The target is an anti-anti-sigma factor from Legionella israelensis: MNNPAYKLTTALTFETVVAVRENLFQHILSHHNNAIYLDLSGVKHCDSAGLALLIDVKKFCQKHDRQLMLTGVSKETQSLAEFCGIHDLLI

The starting design is a 65-residue minibinder: MLTKEELIARMVYGPGGEKILKIASGKSAKKQIKKFIKEYEKNPEYRKWFDEIIDDALELLEENQ

In silico complex, binder last:
């Protein structure tokens, strides 16, 4: 069975993270693969709440013996993560 | 070395983060940063969640990546 990426298509911001979190956690719980691929190429804006969500998801994956794999992370998001000092957490 | 206070300051109140989002995203990003700060200050459930995330981030950083 293929392990397709879960594509995010909304902004990752204070206004969206609660709904995105619920959907992502349900996706992770319903999949038995060792890796969860999360495609951020459709994400046009990410604030600090969005970064917090990505950390939350990474820890949740780790708790459930999954590896979180991020793709398509924008330069804007990478720069924010570097400013916050958490860029290395999202690799 | 990133401390908990530094991470909170950067993610919640950091002027660098506001500057980065303002340059890249314009006025919409600035508005969202202001909403994030207001919610953090006024919403106990959001603060609790964010505080846990900060602790998790620090723990992950200590795990050597």
């Amino acid at each position: 069975m293929n392990n397709p990426a879960y594509k995010l298509t909304t902004a990752l911001t204070f206004e969206t993270v609660v709904a995105v979190r619920e959907n992502l956690f349900q996706h992770i719980l319903s999949h038995h693969n060792n890796a969860i691929y999360l495609d951020l190429s459709g994400v046009k804006h990410c604030d600090s709440a969005g970064l917090a969500l990505l950390i939350d998801v990474k820890k949740f994956c780790q708790k459930h013996d999954r590896q979180l794999m991020l793709t398509g992370v924008s330069k804007e998001t990478q720069s924010l993560a570097e400013f916050c000092g958490i860029h290395d957490l999202l690799i | 070395m990133l401390t908990k206070e530094e991470l909170i300051a950067r993610m919640v109140y950091g002027p660098g983060g506001e500057k980065i989002l303002k340059i890249a995203s314009g006025k919409s990003a600035k508005k969202q940063i202001k909403k994030f700060i207001k919610e953090y200050e006024k919403n106990p459930e959001y603060r609790k969640w964010f505080d846990e995330i900060i602790d998790d981030a620090l723990e992950l950083l200590e795990e050597n990546q």

The site is mostly helical. At its center, the target's small Ser48, Ala49 and Ala52 lie among Leu51, Leu53 and Ile55. Phe14 marks one flank, and Phe83, Cys84, Ile86 and Leu89 form a hydrophobic stretch on the other. Polar target residues include His45, Asp47, Asp56, Lys59 and Glu76.

All structures and outcomes here are computed rather than measured, with each swap judged from a predicted complex. Every mutant is built on and compared with the template, the best design so far, which at first is the starting design.

Bearing M11W, A24N and L60Q, the binder is predicted to bind less strongly. In the template, Met11 of helix 1 lies against the target's Ser48, Leu51, Ala52 and Cys84, and Leu60 of helix 4 meets target Leu89. The binder's loop residue Ala24 has no steady partner. The mutant cannot be placed confidently on the target, so its contacts are unknown. A bulky tryptophan or a polar glutamine could each disturb the packing.

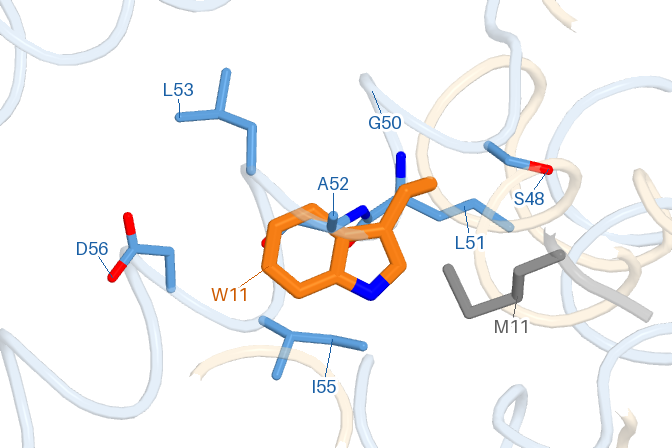
M11W is laid onto the template's pose near target Ser48, Leu51 and Ala52, with the old side chain gray, the new one orange and target residues blue. Each close-up shows one of several predicted models, with close polar atoms joined by dashes; the text follows the consensus of the predictions, so the two can differ.

The combination of F36M, L60I and L61E is a predicted loss for binding. Phe36, in binder helix 3, rests on target Phe14, Ser48 and Ala49, while both leucines touch target Leu89. No reliable pose emerges for the mutant. Glutamate is a poor partner for leucine, but the loss cannot be assigned to any one swap.

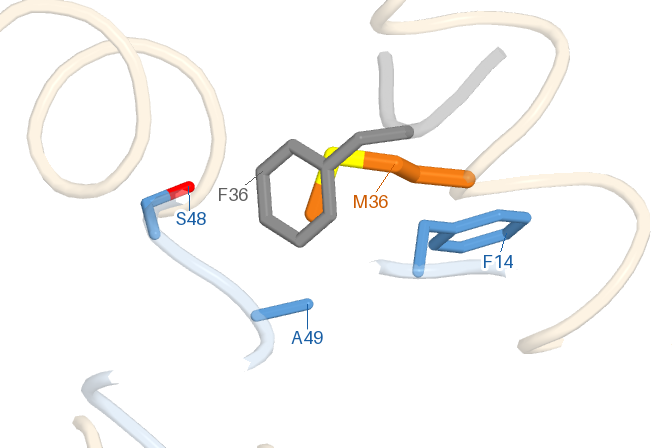
F36M is shown with target Phe14, Ser48 and Ala49.

With M11H, the binder is expected to grip the target worse, and its placement becomes uncertain. Met11 hydrogen-bonds to target Ser48 through its backbone, which histidine could also do. The likelier problem is the side chain, where a rigid, polar ring replaces a flexible, hydrophobic chain.

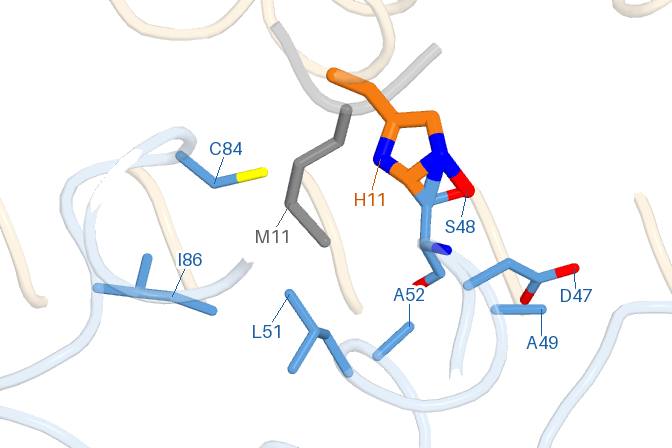
M11H is shown with target Ser48, Leu51, Ala52 and Cys84.

Bearing I53M, the binder is modelled as binding less strongly. Ile53, in binder helix 4, sits against target Ala52, Ile55 and Asp56. The mutant has no dependable pose, but methionine reaches farther than isoleucine and may not fit between closely packed helices.

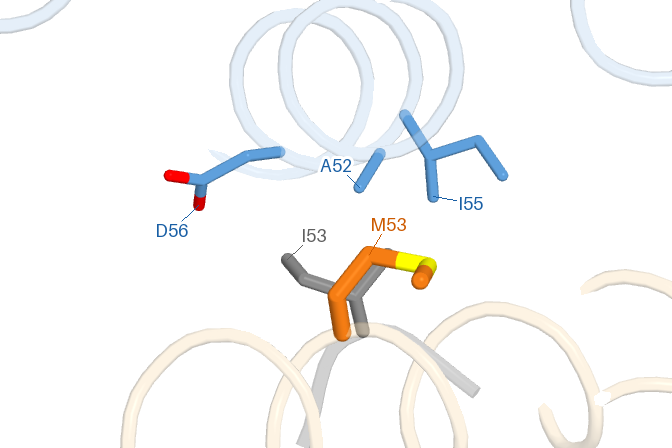
I53M is shown with target Ala52, Ile55 and Asp56.

Together, R10M, K35H and Y46L are a computed loss for binding. The template's Arg10 hydrogen-bonds to the backbone of target Phe83 and lies along Phe83 and Cys84. Its Lys35 forms a salt bridge with target Glu15 and, like its Tyr46, touches target Phe14. Methionine cannot donate arginine's hydrogen bond, and histidine is mostly uncharged. Either could matter, though the new complex is too uncertain to tell.

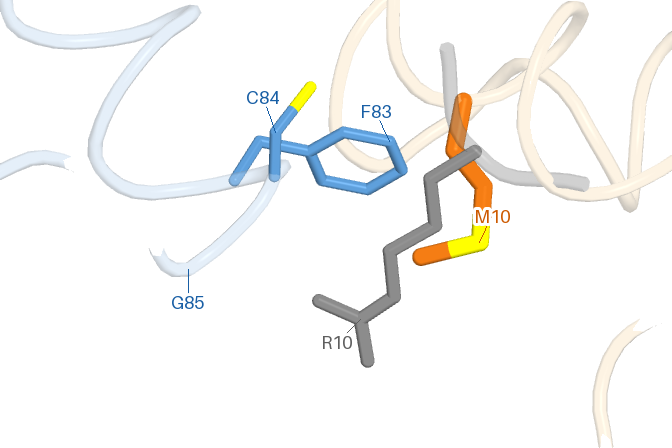
R10M is shown with target Phe83, Cys84 and Gly85.

With R10M, Y46V and Q65A, the predicted grip is worse, and no clear pose appears. The binder's terminal Gln65 has no steady contact to lose. Suspicion therefore falls on removing the arginine's hydrogen bond, or on trading the tyrosine ring beside target Phe14 for a small valine.

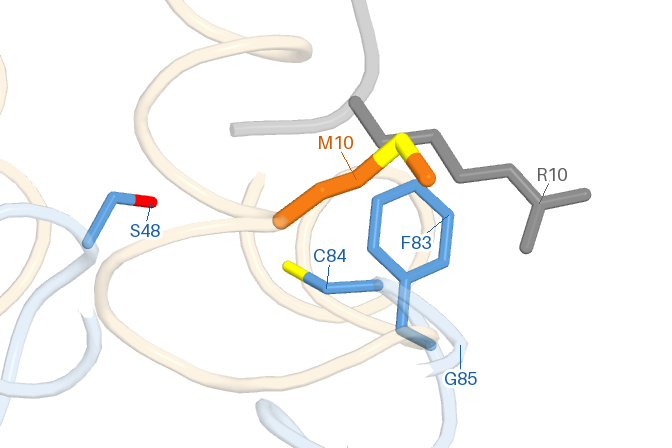
R10M is laid onto the template's pose near target Ser48, Phe83 and Cys84.

Bearing Y46F, I53L and D56K, the binder is expected to bind less strongly. These swaps remove a hydroxyl from the ring touching target Phe14, move a side-chain branch beside target Ala52, and reverse a charge next to target Lys59. Repulsion between the lysines is plausible, but there is no trustworthy pose to confirm it.

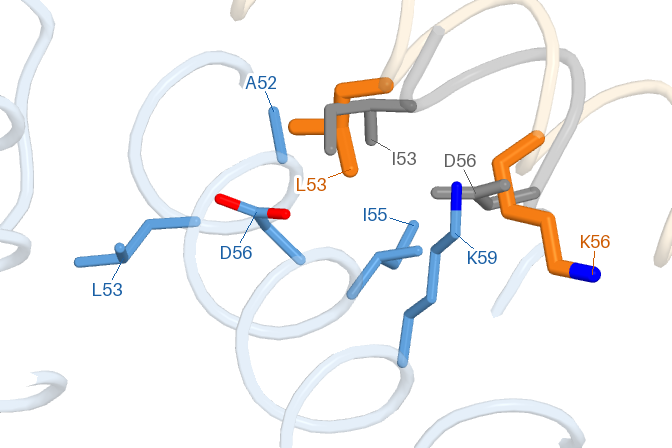
I53L and D56K are shown with target Ala52, Ile55, Asp56 and Lys59.

L60F is a predicted loss for binding. Phenylalanine keeps the hydrophobic character of the leucine that meets target Leu89, yet the mutant cannot be positioned with confidence. Size and shape probably matter here as well.

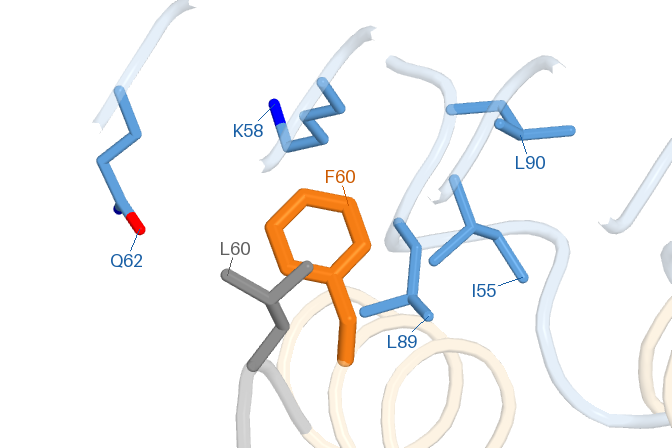
L60F is laid onto the template's pose near target Ile55, Lys58 and Leu89.

With L60K, the modelled grip is worse and the pose unresolved. The swap takes a hydrophobic partner from target Leu89 and may bring a positive charge too near target Lys58 and Lys59.

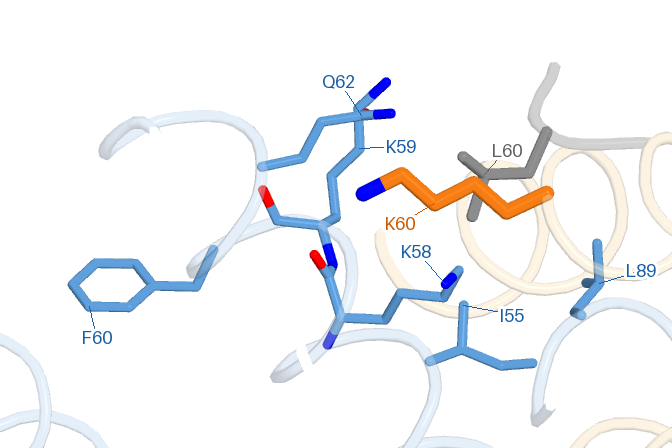
L60K is laid onto the template's pose near target Lys58, Lys59 and Leu89.

Bearing E63F, the binder is predicted to bind with about the same strength, and the template stays. Glu63, near the end of binder helix 4, only grazes target Gln62, and phenylalanine finds no steady contact. Extra hydrophobic surface seems to offer little without a partner to bury it against.

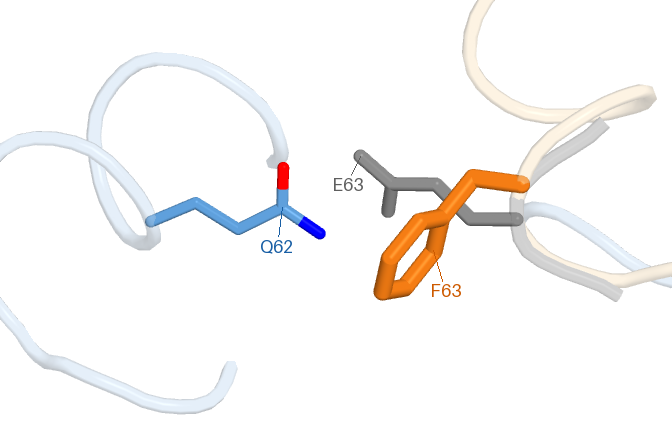
E63F is shown with target Gln62.

A57K is a computed loss for binding. Ala57 of binder helix 4 meets target Ile55 with only a methyl group for a side chain. The mutant's contacts are uncertain, but a long, charged lysine probably suits neither the space nor the nonpolar neighbor.

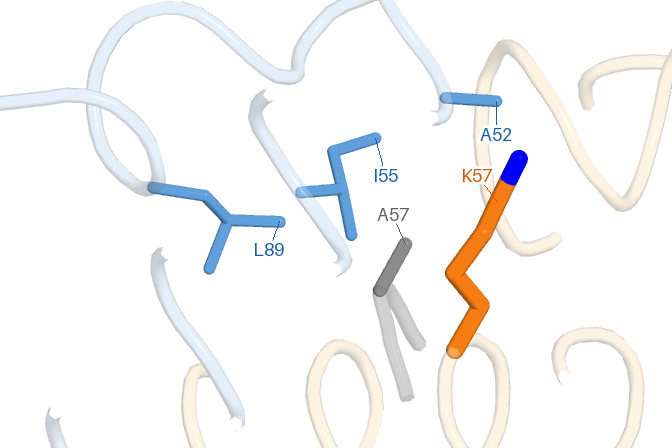
A57K is shown with target Ala52, Ile55 and Leu89.

With L60P, the expected grip is worse, and the binder has no well-defined placement. Proline lacks leucine's reach toward target Leu89. It also lacks a backbone amide hydrogen, so it may distort helix 4.

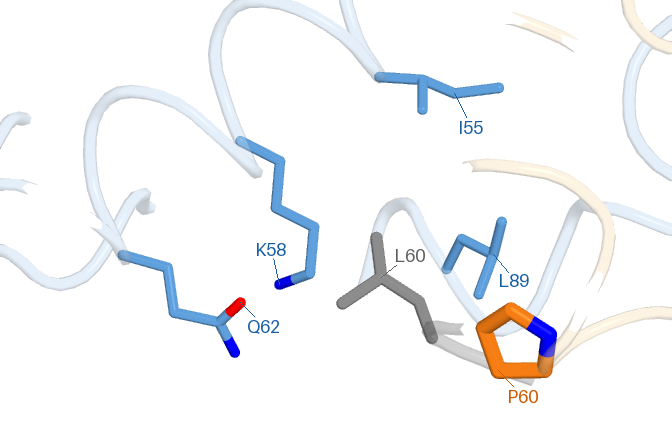
L60P is laid onto the template's pose near target Ile55, Lys58 and Leu89.

Bearing I53W, the binder is predicted to bind less strongly. No reliable complex shows where the large indole goes, but in isoleucine's place against target Ala52, Ile55 and Asp56, it could wedge the helices apart. As with methionine, the result suggests limited room.

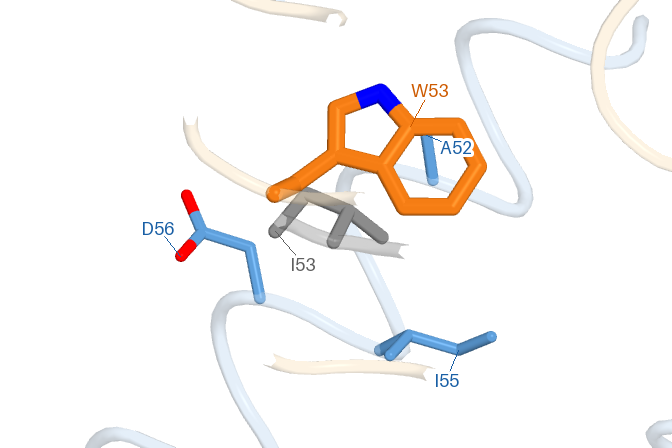
I53W is shown with target Ala52, Ile55 and Asp56.

M11I is a modelled loss for binding and leaves the pose in doubt. Isoleucine is hydrophobic, but it is shorter than methionine and branches close to the backbone. The space between target Leu51, Ala52 and Cys84 may need a slender, flexible chain.

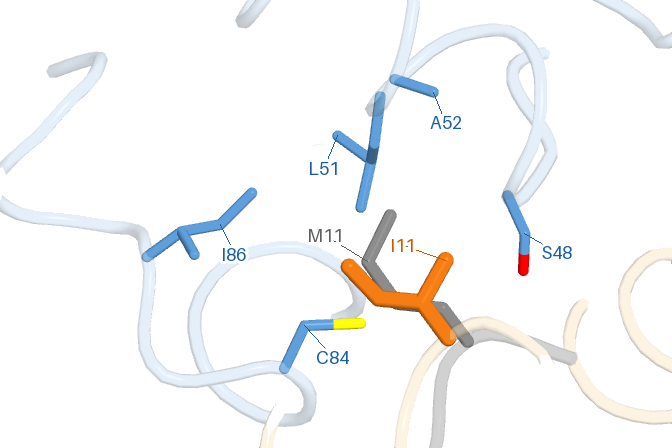
M11I is shown with target Ser48, Leu51, Ala52 and Cys84.

With F36I, the binder is predicted to grip the target far better, and this mutant becomes the template. Where the ring touches target Phe14, Ser48 and Ala49, the isoleucine instead rests against target Asp47. Elsewhere, binder Leu60 gains contact with target Lys58. A smaller side chain may let the whole binder settle more comfortably, although the contacts alone do not explain so large a gain.

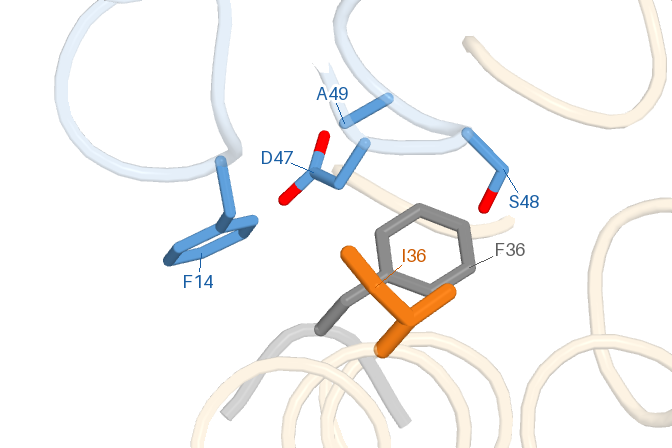
F36I is shown with target Phe14, Asp47, Ser48 and Ala49.

Bearing L7E, P15H and L61F, the binder is expected to bind far less strongly than the new template. In that template, Leu7 meets target Ile86, Pro15 brushes target Ser48 and Phe83, and Leu61 meets target Leu89. The swaps thus bring a charge and bulkier rings to the same hydrophobic flank. Without a credible pose, their effects cannot be separated.

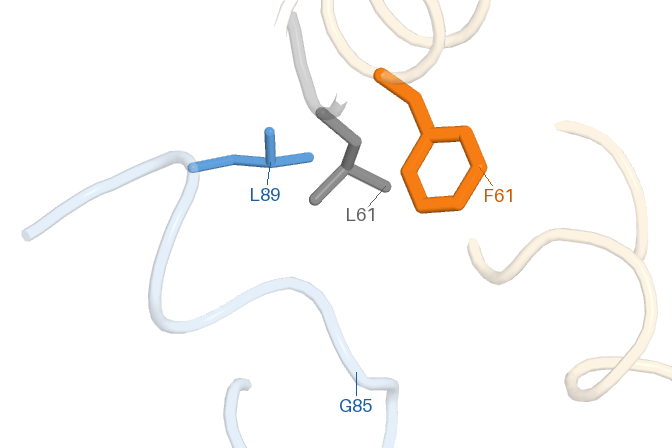
L61F is shown with target Gly85 and Leu89.

The combination of A24M, Q32R and I53V is a predicted gain for binding, and all three swaps enter the template. Unlike the alanine it replaces, Met24 reaches target Glu76. In binder helix 3, Gln32 only skims the surface around target Phe14 and His45, whereas Arg32 lies against His45 and hydrogen-bonds to it. Val53 keeps isoleucine's target partners, Ala52, Ile55 and Asp56, with less bulk.

Meanwhile, binder Ile36 picks up target Phe14, and binder Trp49 loses target Val17. Longer reach at the rim and an easier fit at the center may both help, but no mutant tests these swaps singly.

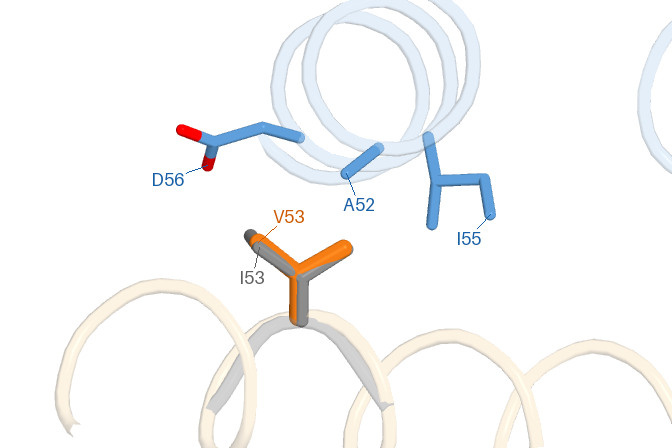
I53V is shown with target Ala52, Ile55 and Asp56.

With M11L, G17N and I36F, the computed grip is far worse, so the template stands. Leu11 keeps the backbone hydrogen bond and most of methionine's contacts but loses target Ala52. Asn17, replacing a loop glycine with no steady contact, just grazes target Phe83. Phe36 trades target Asp47 for Ser48.

Elsewhere, binder Leu7 loses target Ile86, binder Trp49 regains target Val17, and binder Phe50 adds target Ser48 and Ala49. New contacts evidently do not guarantee a better prediction. The restored ring at position 36 is a natural suspect given the F36I result, though the other swaps may contribute.

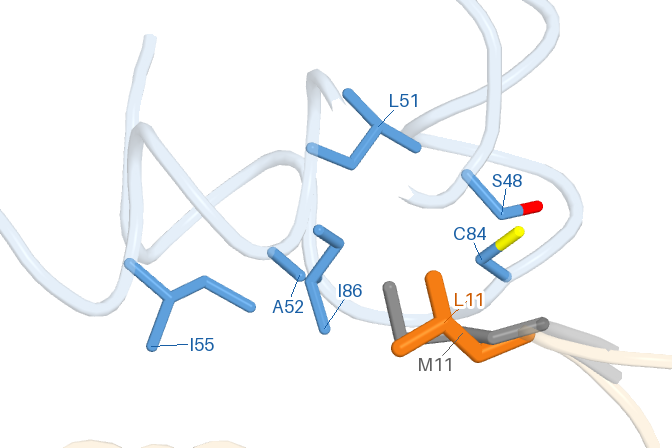
M11L is shown with target Ser48, Leu51, Ala52 and Cys84.

The best design carries A24M, Q32R, F36I and I53V, has a confidently modelled interface, and is predicted to bind far better than the start: MLTKEELIARMVYGPGGEKILKIMSGKSAKKRIKKIIKEYEKNPEYRKWFDEVIDDALELLEENQ

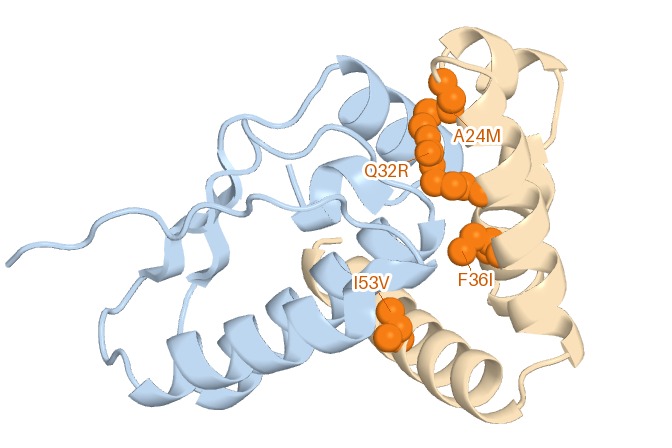
The whole final complex shows the target in pale blue and the binder in pale orange, with side chains that differ from the start as orange spheres.

The predictions favor compact hydrophobic side chains facing the target's central helix: isoleucine at binder position 36, valine or isoleucine at 53, and alanine at 57. Of the retained swaps, only F36I is shown to help by itself. Position 11 favors flexible methionine over histidine or isoleucine, and position 60 favors leucine against target Lys58 and Leu89.

Around this core, the favored binder sets Leu7 and Leu61 on the hydrophobic flank and Tyr46 against target Phe14. Its Arg10, Arg32 and Trp49 hydrogen-bond to the target's Phe83 backbone, His45 and Asp56, respectively, while its Glu59 pairs with target Lys59 and its Met24 reaches target Glu76. These roles rest on modelled contacts rather than single swaps.

The predictions disfavor long or bulky side chains at binder positions 53 and 57, phenylalanine at 36, and phenylalanine, lysine or proline at 60. They point to a binder that fits closely at the center and makes polar contacts around the edge.